Fitting a nanobody to a DUF2203 family protein

A leucine on one of the target's helices offers a hydrophobic foothold among polar neighbours, including a serine, a threonine and an asparagine. It belongs to a DUF2203 family protein from Chloroflexota, and the binder is a nanobody of 118 residues. Every structure and binding effect described here comes from computation, and none is a laboratory measurement.

The target sequence, possibly one domain of the protein, is: MTRYFTLEEAQELVNWLEEIFNGLSKLLKRLDELNDNIEQLENPVISNGLDDVVTQRIESMEQELSQTLTKINEQIQTVHQRGILVKSIQNGLVDFPYIFEDREVYLCWHSGEQEIKYWHEIDTGFPGRKPL

The starting nanobody is: QVQLVESGGGLVQPGGSLRLSCVASGFTSDTYSSNWFRQAPGKEREFVAGVTWKGSSKYYADSVKGRFTVSRDDAKNTVYLQMNSLKPEDTGVYYCKRYYEIIGMSLWGQGTQVTVSS

Predicted starting complex, target first:
């Protein structure tokens, strides 16, 4: 069942969302670093034969990569449990289900915006957002 | 732990069939695309088949068209590769890859061996 927000309720969550997405941004950065480092160590030119140190380093980074993904999933679920829709972590986008003039629309928030100022139709997304 | 696990590989005679499964655990999002790759000994990994998160778009390498079918079962967080009319050239390790749009990143499975020989 969809939870609908008032503008006031959604505005009260902006600081919390910014904190969540700042954390998610750091987790994504670490995820990219781990993936790049693993790819470099698995390169035959760099890894001139498998030794125990290189193997243990790769295994450690693969474990951290899995743990990082788990943390990202947990944070996403925390946002979803409030009825907020995460559209993109990389671009910092969420939508709040909202009723405008007796129709379902989305209030739109982008990470870095100090308040919710925009809405859009369900089918237009971020590019179609309009000022409140 | 977050992982993709392939299963269903084995030894089969030419003309036989196998069904591979790729089960994801520890990370759930329904906005992913999934691809199957294979790698024969001494060769580079090559694309076999893929399916998008919209569910209507499926793609196949020319060498497997008409013989292989990719599908997904989101209730089980599983992607399947049905392989029919298998040939010795289909021999290799089959890997499952998922691209998760919400994080902009791909995950790989460990692979499952498929051997087609008489």
């Amino acid at each position: 069942m969809t939870r609908y927000f008032t503008l006031e309720e959604a505005q009260e969550l902006v600081n919390w969302l910014e904190e969540i997405f700042n954390g998610l941004s750091k987790l994504l950065k670490r995820l990219d670093e781990l993936n790049d480092n693993i790819e470099q160590l698995e390169n035959p030119v760099i890894s001139n034969g498998l030794d125990d140190v290189v193997t243990q380093r790769i295994e450690s980074m693969e474990q951290e990569l899995s743990q990082t993904l788990t943390k990202i999933n947990e944070q996403i679920q925390t946002v979803h449990q409030r009825g907020i829709l995460v559209k993109s972590i990389q671009n910092g986008l969420v939508d709040f289900p909202y009723i405008f003039e007796d129709r379902e629309v989305y209030l739109c928030w982008h990470s870095g915006e100090q308040e919710i100022k925009y809405w859009h139709e369900i089918d237009t997304g971020f590019p179609g957002r309009k000022p409140l | 732990q977050v992982q993709l696990v392939e299963s269903g590989g084995g030894l089969v005679q030419p003309g036989g069939s196998l069904r591979l499964s790729c089960v994801a655990s520890g990370f759930t999002s329904d906005t992913y695309s999934s691809n199957w790759f294979r790698q024969a000994p001494g060769k580079e990994r090559e694309f076999v088949a893929g399916v998008t998160w919209k569910g209507s778009s499926k793609y196949y390498a020319d060498s497997v068209k008409g013989r292989f079918t990719v599908s997904r079962d989101d209730a089980k967080n599983t992607v399947y590769l049905q392989m029919n009319s298998l040939k010795p050239e289909d021999t290799g390790v089959y890997y499952c890859k998922r691209y998760y749009e919400i994080i902009g990143m791909s995950l790989w499975g460990q692979g499952t061996q498929v051997t087609v020989s008489s």

Numbering runs sequentially along each chain and follows no antibody scheme. That leucine is the target's Leu69, and in the starting model the binder's Val2 and Leu107 rest against it. From the binder's CDR1 loop, Phe27 meets target Asn73. From CDR3, Ile102 lies against target Ile76 and Val86, and Met105 against Leu31, Asn35 and Leu65. Each step makes one swap in the binder and is compared with the parent, the best design so far.

What does I103L, in CDR3, do? The modelled interface improves. The isoleucine only grazes the target's Leu28, Leu31, Leu69, Ile72 and Ile89, whereas leucine settles against Leu28, Leu31 and Ile72. The two are the same size, but leucine branches farther from the backbone, which probably suits this hydrophobic patch. Elsewhere, binder Met105 gains contact with target Asp32, and binder Gln1 loses a hydrogen bond to target Ser66. Leu103 joins the parent.

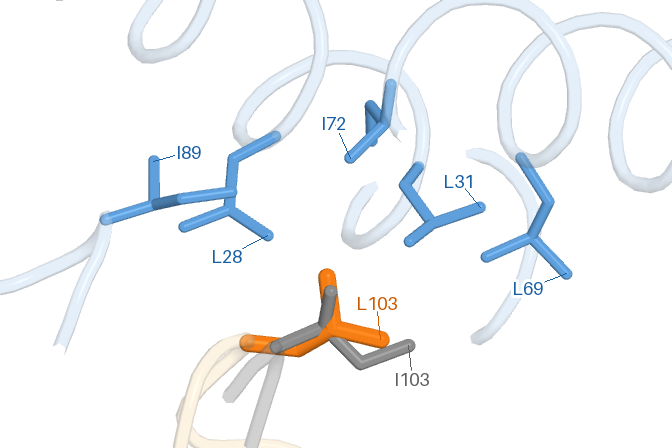
I103L, with the old side chain in gray, the new one in orange, and target Leu28, Leu31, Leu69, Ile72 and Ile89 in blue. Here and below, any dashes link polar atoms that lie close in one sampled model; the discussion ignores those that don't recur across predictions.

How does M105D fare, farther along the loop? It is predicted to be severely damaging. Methionine lies against the target's Leu31 and Asp32, and with aspartate the complex can no longer be modelled with confidence. The likely trouble is that the swap removes a hydrophobic partner for Leu31 and brings a negative charge close to another. Met105 stays.

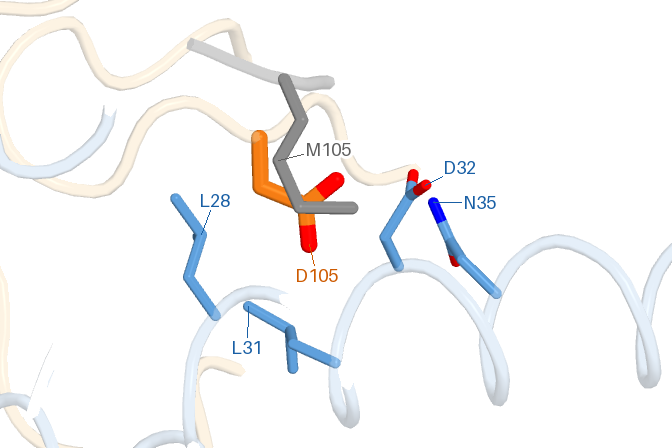
M105D laid onto the parent's pose, beside target Leu28, Leu31, Asp32 and Asn35.

What comes of G26I, in CDR1? This swap is expected to help. Glycine offers just a hydrogen bond between its backbone and that of target Thr70. Isoleucine instead rests on Ser66, Leu69 and Thr70 and makes a backbone hydrogen bond to Asn73, while binder Gln1 picks up a backbone hydrogen bond to Ser66. The gain plausibly comes from covering a stretch of helix that glycine, having no side chain, leaves bare. Ile26 is carried forward.

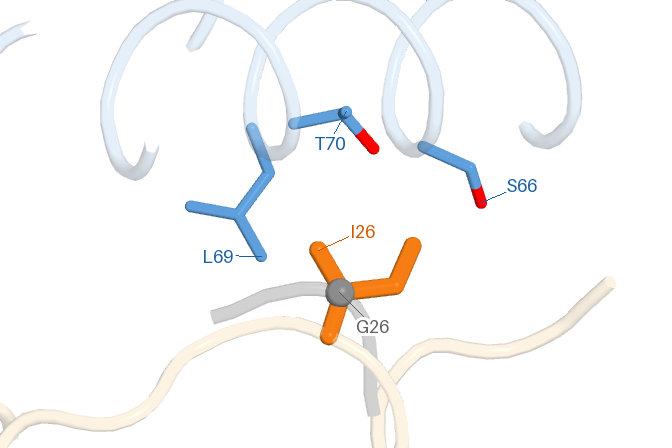
G26I beside target Ser66, Leu69 and Thr70.

And W53R, in CDR2? The modelled interface deteriorates. Neither tryptophan nor arginine keeps steady contact with the target, but CDR1 shifts its hold. Binder Ile26 leaves target Ser66 and Thr70 for Asn73, Phe27 gains contact with Ile72 and a backbone hydrogen bond to Asn73, and Thr28 loses its own backbone bond to Asn73. The effect seems indirect, perhaps because tryptophan helps support the neighbouring loop. The parent keeps Trp53.

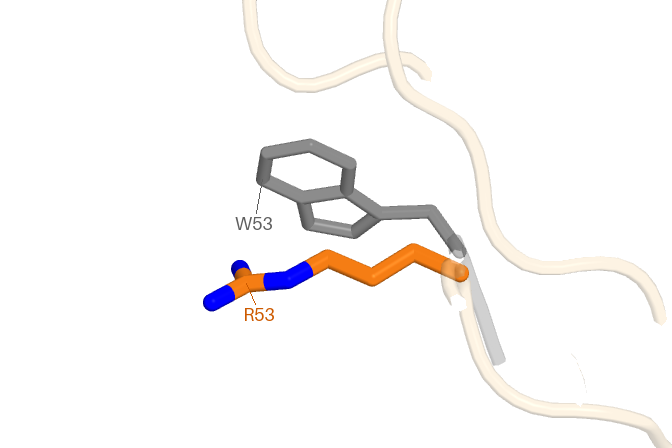
W53R, with no target residue close enough to be drawn.

What happens with F27M, in CDR1? It is predicted to be advantageous. Phenylalanine touches the target's Leu69, Asn73 and Ile76, and methionine keeps Leu69 and Asn73 but lets go of Ile76. The contacts alone do not explain the gain, though a flexible chain may fit against the helix more comfortably than a rigid ring. Met27 becomes part of the parent.

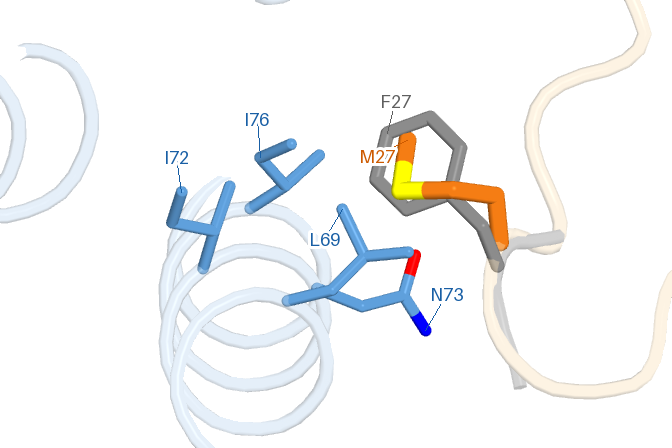
F27M beside target Leu69, Ile72, Asn73 and Ile76.

How about S29D, in the same loop? The modelled interface is essentially unchanged. Neither serine nor aspartate has a lasting contact with the target, so the added charge presumably finds nothing there to attract or repel. The parent retains Ser29.

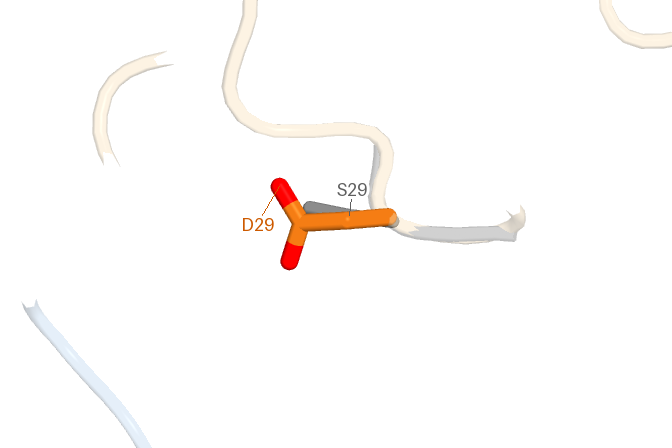
S29D, with no target residue near enough to be shown.

What is the effect of L103T, in CDR3? It is expected to hurt badly. In the current parent, Leu103 presses against target Leu28, while the threonine variant has no reliable placement on the target. Threonine is shorter and carries a hydroxyl, so it probably neither reaches nor suits the hydrophobic patch. Leu103 remains.

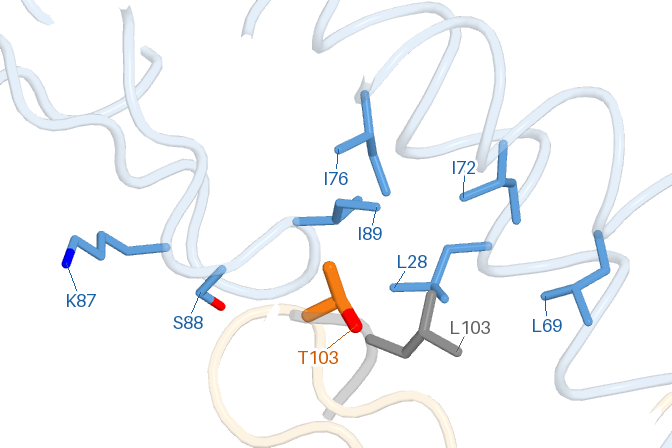
L103T laid onto the parent's pose, with target Leu28, Leu69, Ile72, Ile76 and Lys87 to Ile89.

Where does S106T, also in CDR3, lead? The swap is predicted to be damaging. The backbone of Ser106 hydrogen bonds to target Asn35, but threonine makes no steady contact, and the binder's adjacent Leu107 comes away from target Leu69. An extra methyl group close to the backbone may be enough to nudge this part of the loop out of position. Serine is kept.

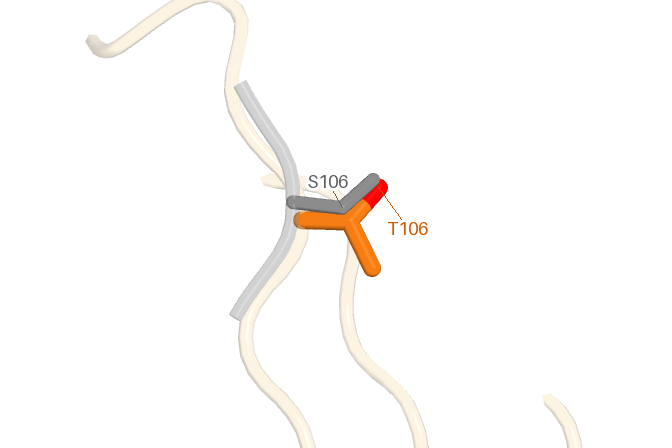
S106T, with no target residue within drawing distance.

What does I102D do in this loop? The modelled interface deteriorates sharply. Ile102 lies against the target's Ile76 and Val86, and its backbone hydrogen bonds to the backbone of Ile89. With aspartate, no trustworthy arrangement of the complex emerges. A charged group between those hydrophobic residues would give up water for little in return, which may explain the result. The parent is unchanged.

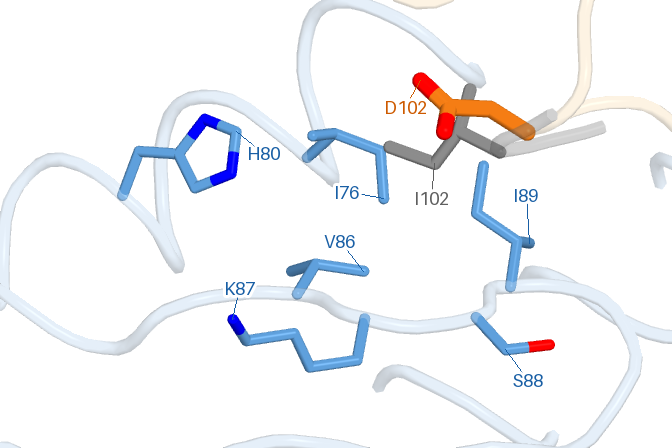
I102D beside target Ile76, His80 and Val86 to Ile89.

How does the neighbouring position respond to L103A? This is expected to hurt a great deal. Leucine's contact with target Leu28 gives way to a complex that cannot be confidently modelled. Alanine is nonpolar but very small, which suggests that threonine's hydroxyl is not the whole story and that the position needs bulk and reach. Leucine holds its place.

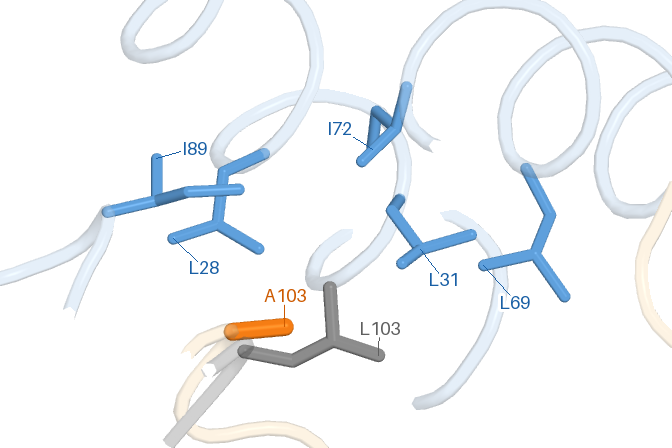
L103A laid onto the parent's pose, with target Leu28, Leu31, Leu69, Ile72 and Ile89.

What about L107Q, toward the end of CDR3? The prediction is that it is highly damaging. Binder Leu107 rests on target Leu69, and with glutamine the binder's position becomes uncertain. Glutamine has enough length, but its polar amide is probably a poor replacement for one leucine lying against another. Leu107 stays.

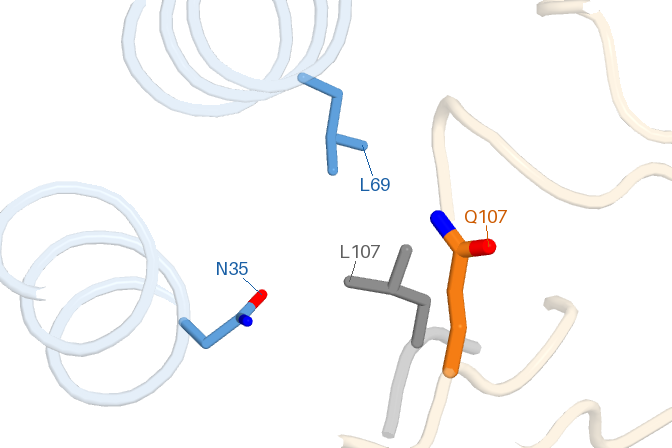
L107Q beside target Asn35 and Leu69.

What follows from M105I? It is predicted to be tolerated, with no real gain or loss. Methionine touches the target's Leu31, Asp32 and Asn35, and isoleucine only Leu31. Taken with the aspartate result, this suggests that hydrophobic cover for Leu31 matters more than contact with its polar neighbours. The parent keeps methionine.

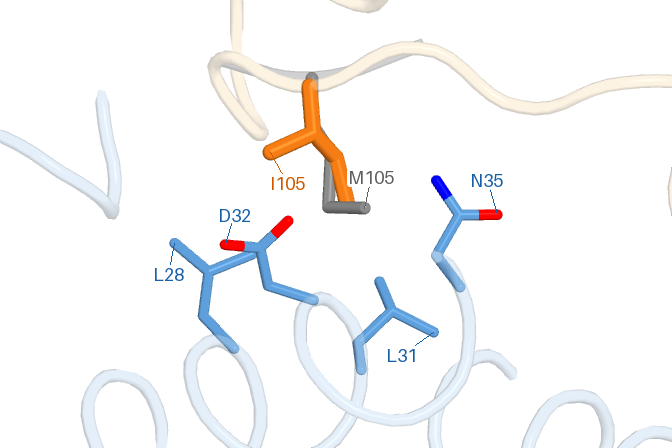
M105I beside target Leu28, Leu31, Asp32 and Asn35.

How does I102P turn out? The modelled interface deteriorates drastically. In place of isoleucine's contacts with target Ile76 and Val86 and its backbone bond to Ile89, there is no dependable model of the complex. Proline is uncharged, but it has less reach, constrains the loop and lacks a backbone NH, any of which could upset this arrangement. Ile102 is retained.

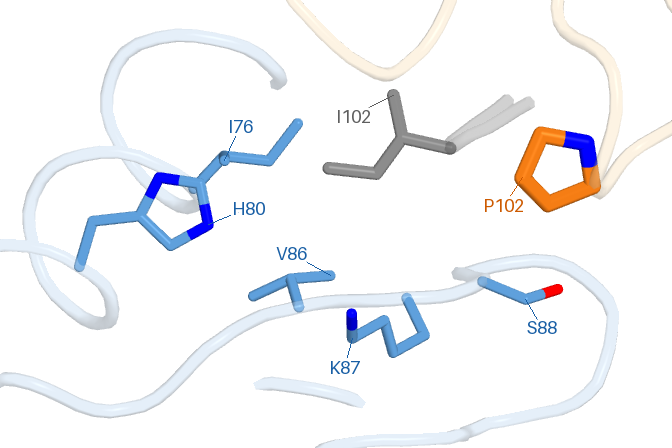
I102P laid onto the parent's pose, with target Ile76, His80, Val86, Lys87 and Ser88.

What does L103M bring? It is expected to hurt. Leucine contacts target Leu28, and methionine reaches Leu28, Leu31 and Leu69, so the wider contact does not account for the outcome. One possibility is that methionine's flexible chain costs more to hold still, while leucine already has a suitable shape. The swap is dropped.

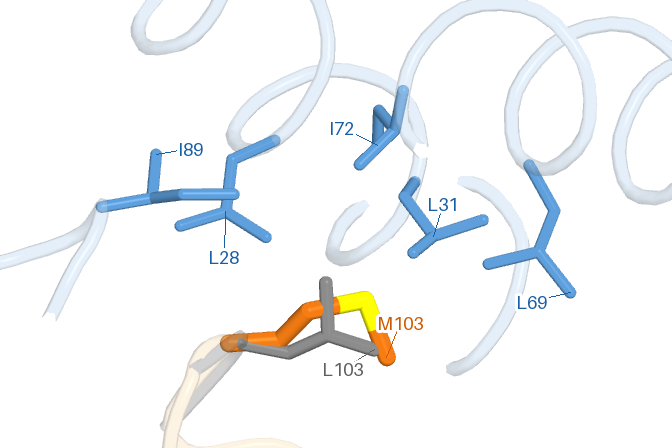
L103M beside target Leu28, Leu31, Leu69, Ile72 and Ile89.

And what of I102N? It is predicted to be severely damaging. Isoleucine sits on target Ile76 and Val86 with its backbone bonded to Ile89, whereas asparagine leaves the binder without a credible placement. Asparagine resembles aspartate but is neutral, so charge alone is unlikely to be the problem. Aspartate, proline and asparagine all remove a branched hydrophobic side chain, the simplest explanation for their shared outcome. Ile102 stays.

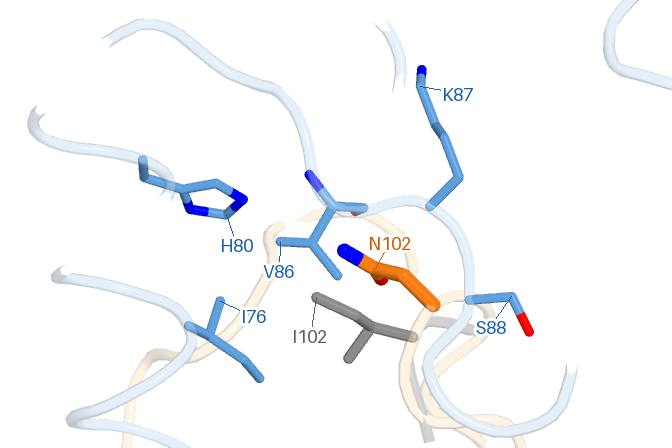
I102N laid onto the parent's pose, with target Ile76, His80, Val86, Lys87 and Ser88.

The best design overall combines I103L, G26I and F27M. Its modelled interface is far better than the starting one and is predicted with confidence.

Its sequence is: QVQLVESGGGLVQPGGSLRLSCVASIMTSDTYSSNWFRQAPGKEREFVAGVTWKGSSKYYADSVKGRFTVSRDDAKNTVYLQMNSLKPEDTGVYYCKRYYEILGMSLWGQGTQVTVSS

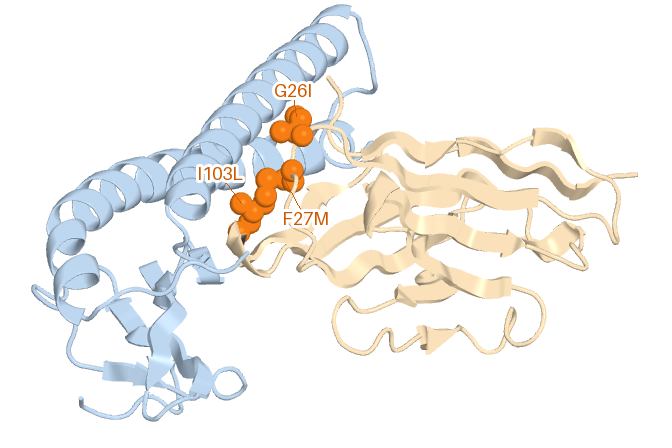
The whole final complex, with the target in pale blue, the binder in pale orange and the side chains that differ from the start as orange spheres.

For this target, the predictions favor a hydrophobic CDR3. They call for isoleucine at binder position 102 against target Ile76 and Val86, leucine at 103 against Leu28, methionine or isoleucine at 105 against Leu31, and leucine at 107 against Leu69. In CDR1 they prefer isoleucine at 26 and methionine at 27, both on the helix around Leu69. Modelled hydrogen bonds frame this core, joining binder Gln1 to target Ser66, Ile26 to Asn73, Thr28 to Asn73 and Gln77, Ile102 to Ile89, Ser106 to Asn35, and Gln110 to Glu62, though their individual contributions are not isolated.

The predictions weigh most heavily against polar or charged side chains at binder positions 102, 103, 105 and 107, proline at 102, and a small residue at 103. Even among similarly sized residues, leucine at 103 is favored over isoleucine and methionine. Serine is preferred to threonine at 106, and tryptophan to arginine at 53 despite its distance from the target, while position 29 accepts either serine or aspartate.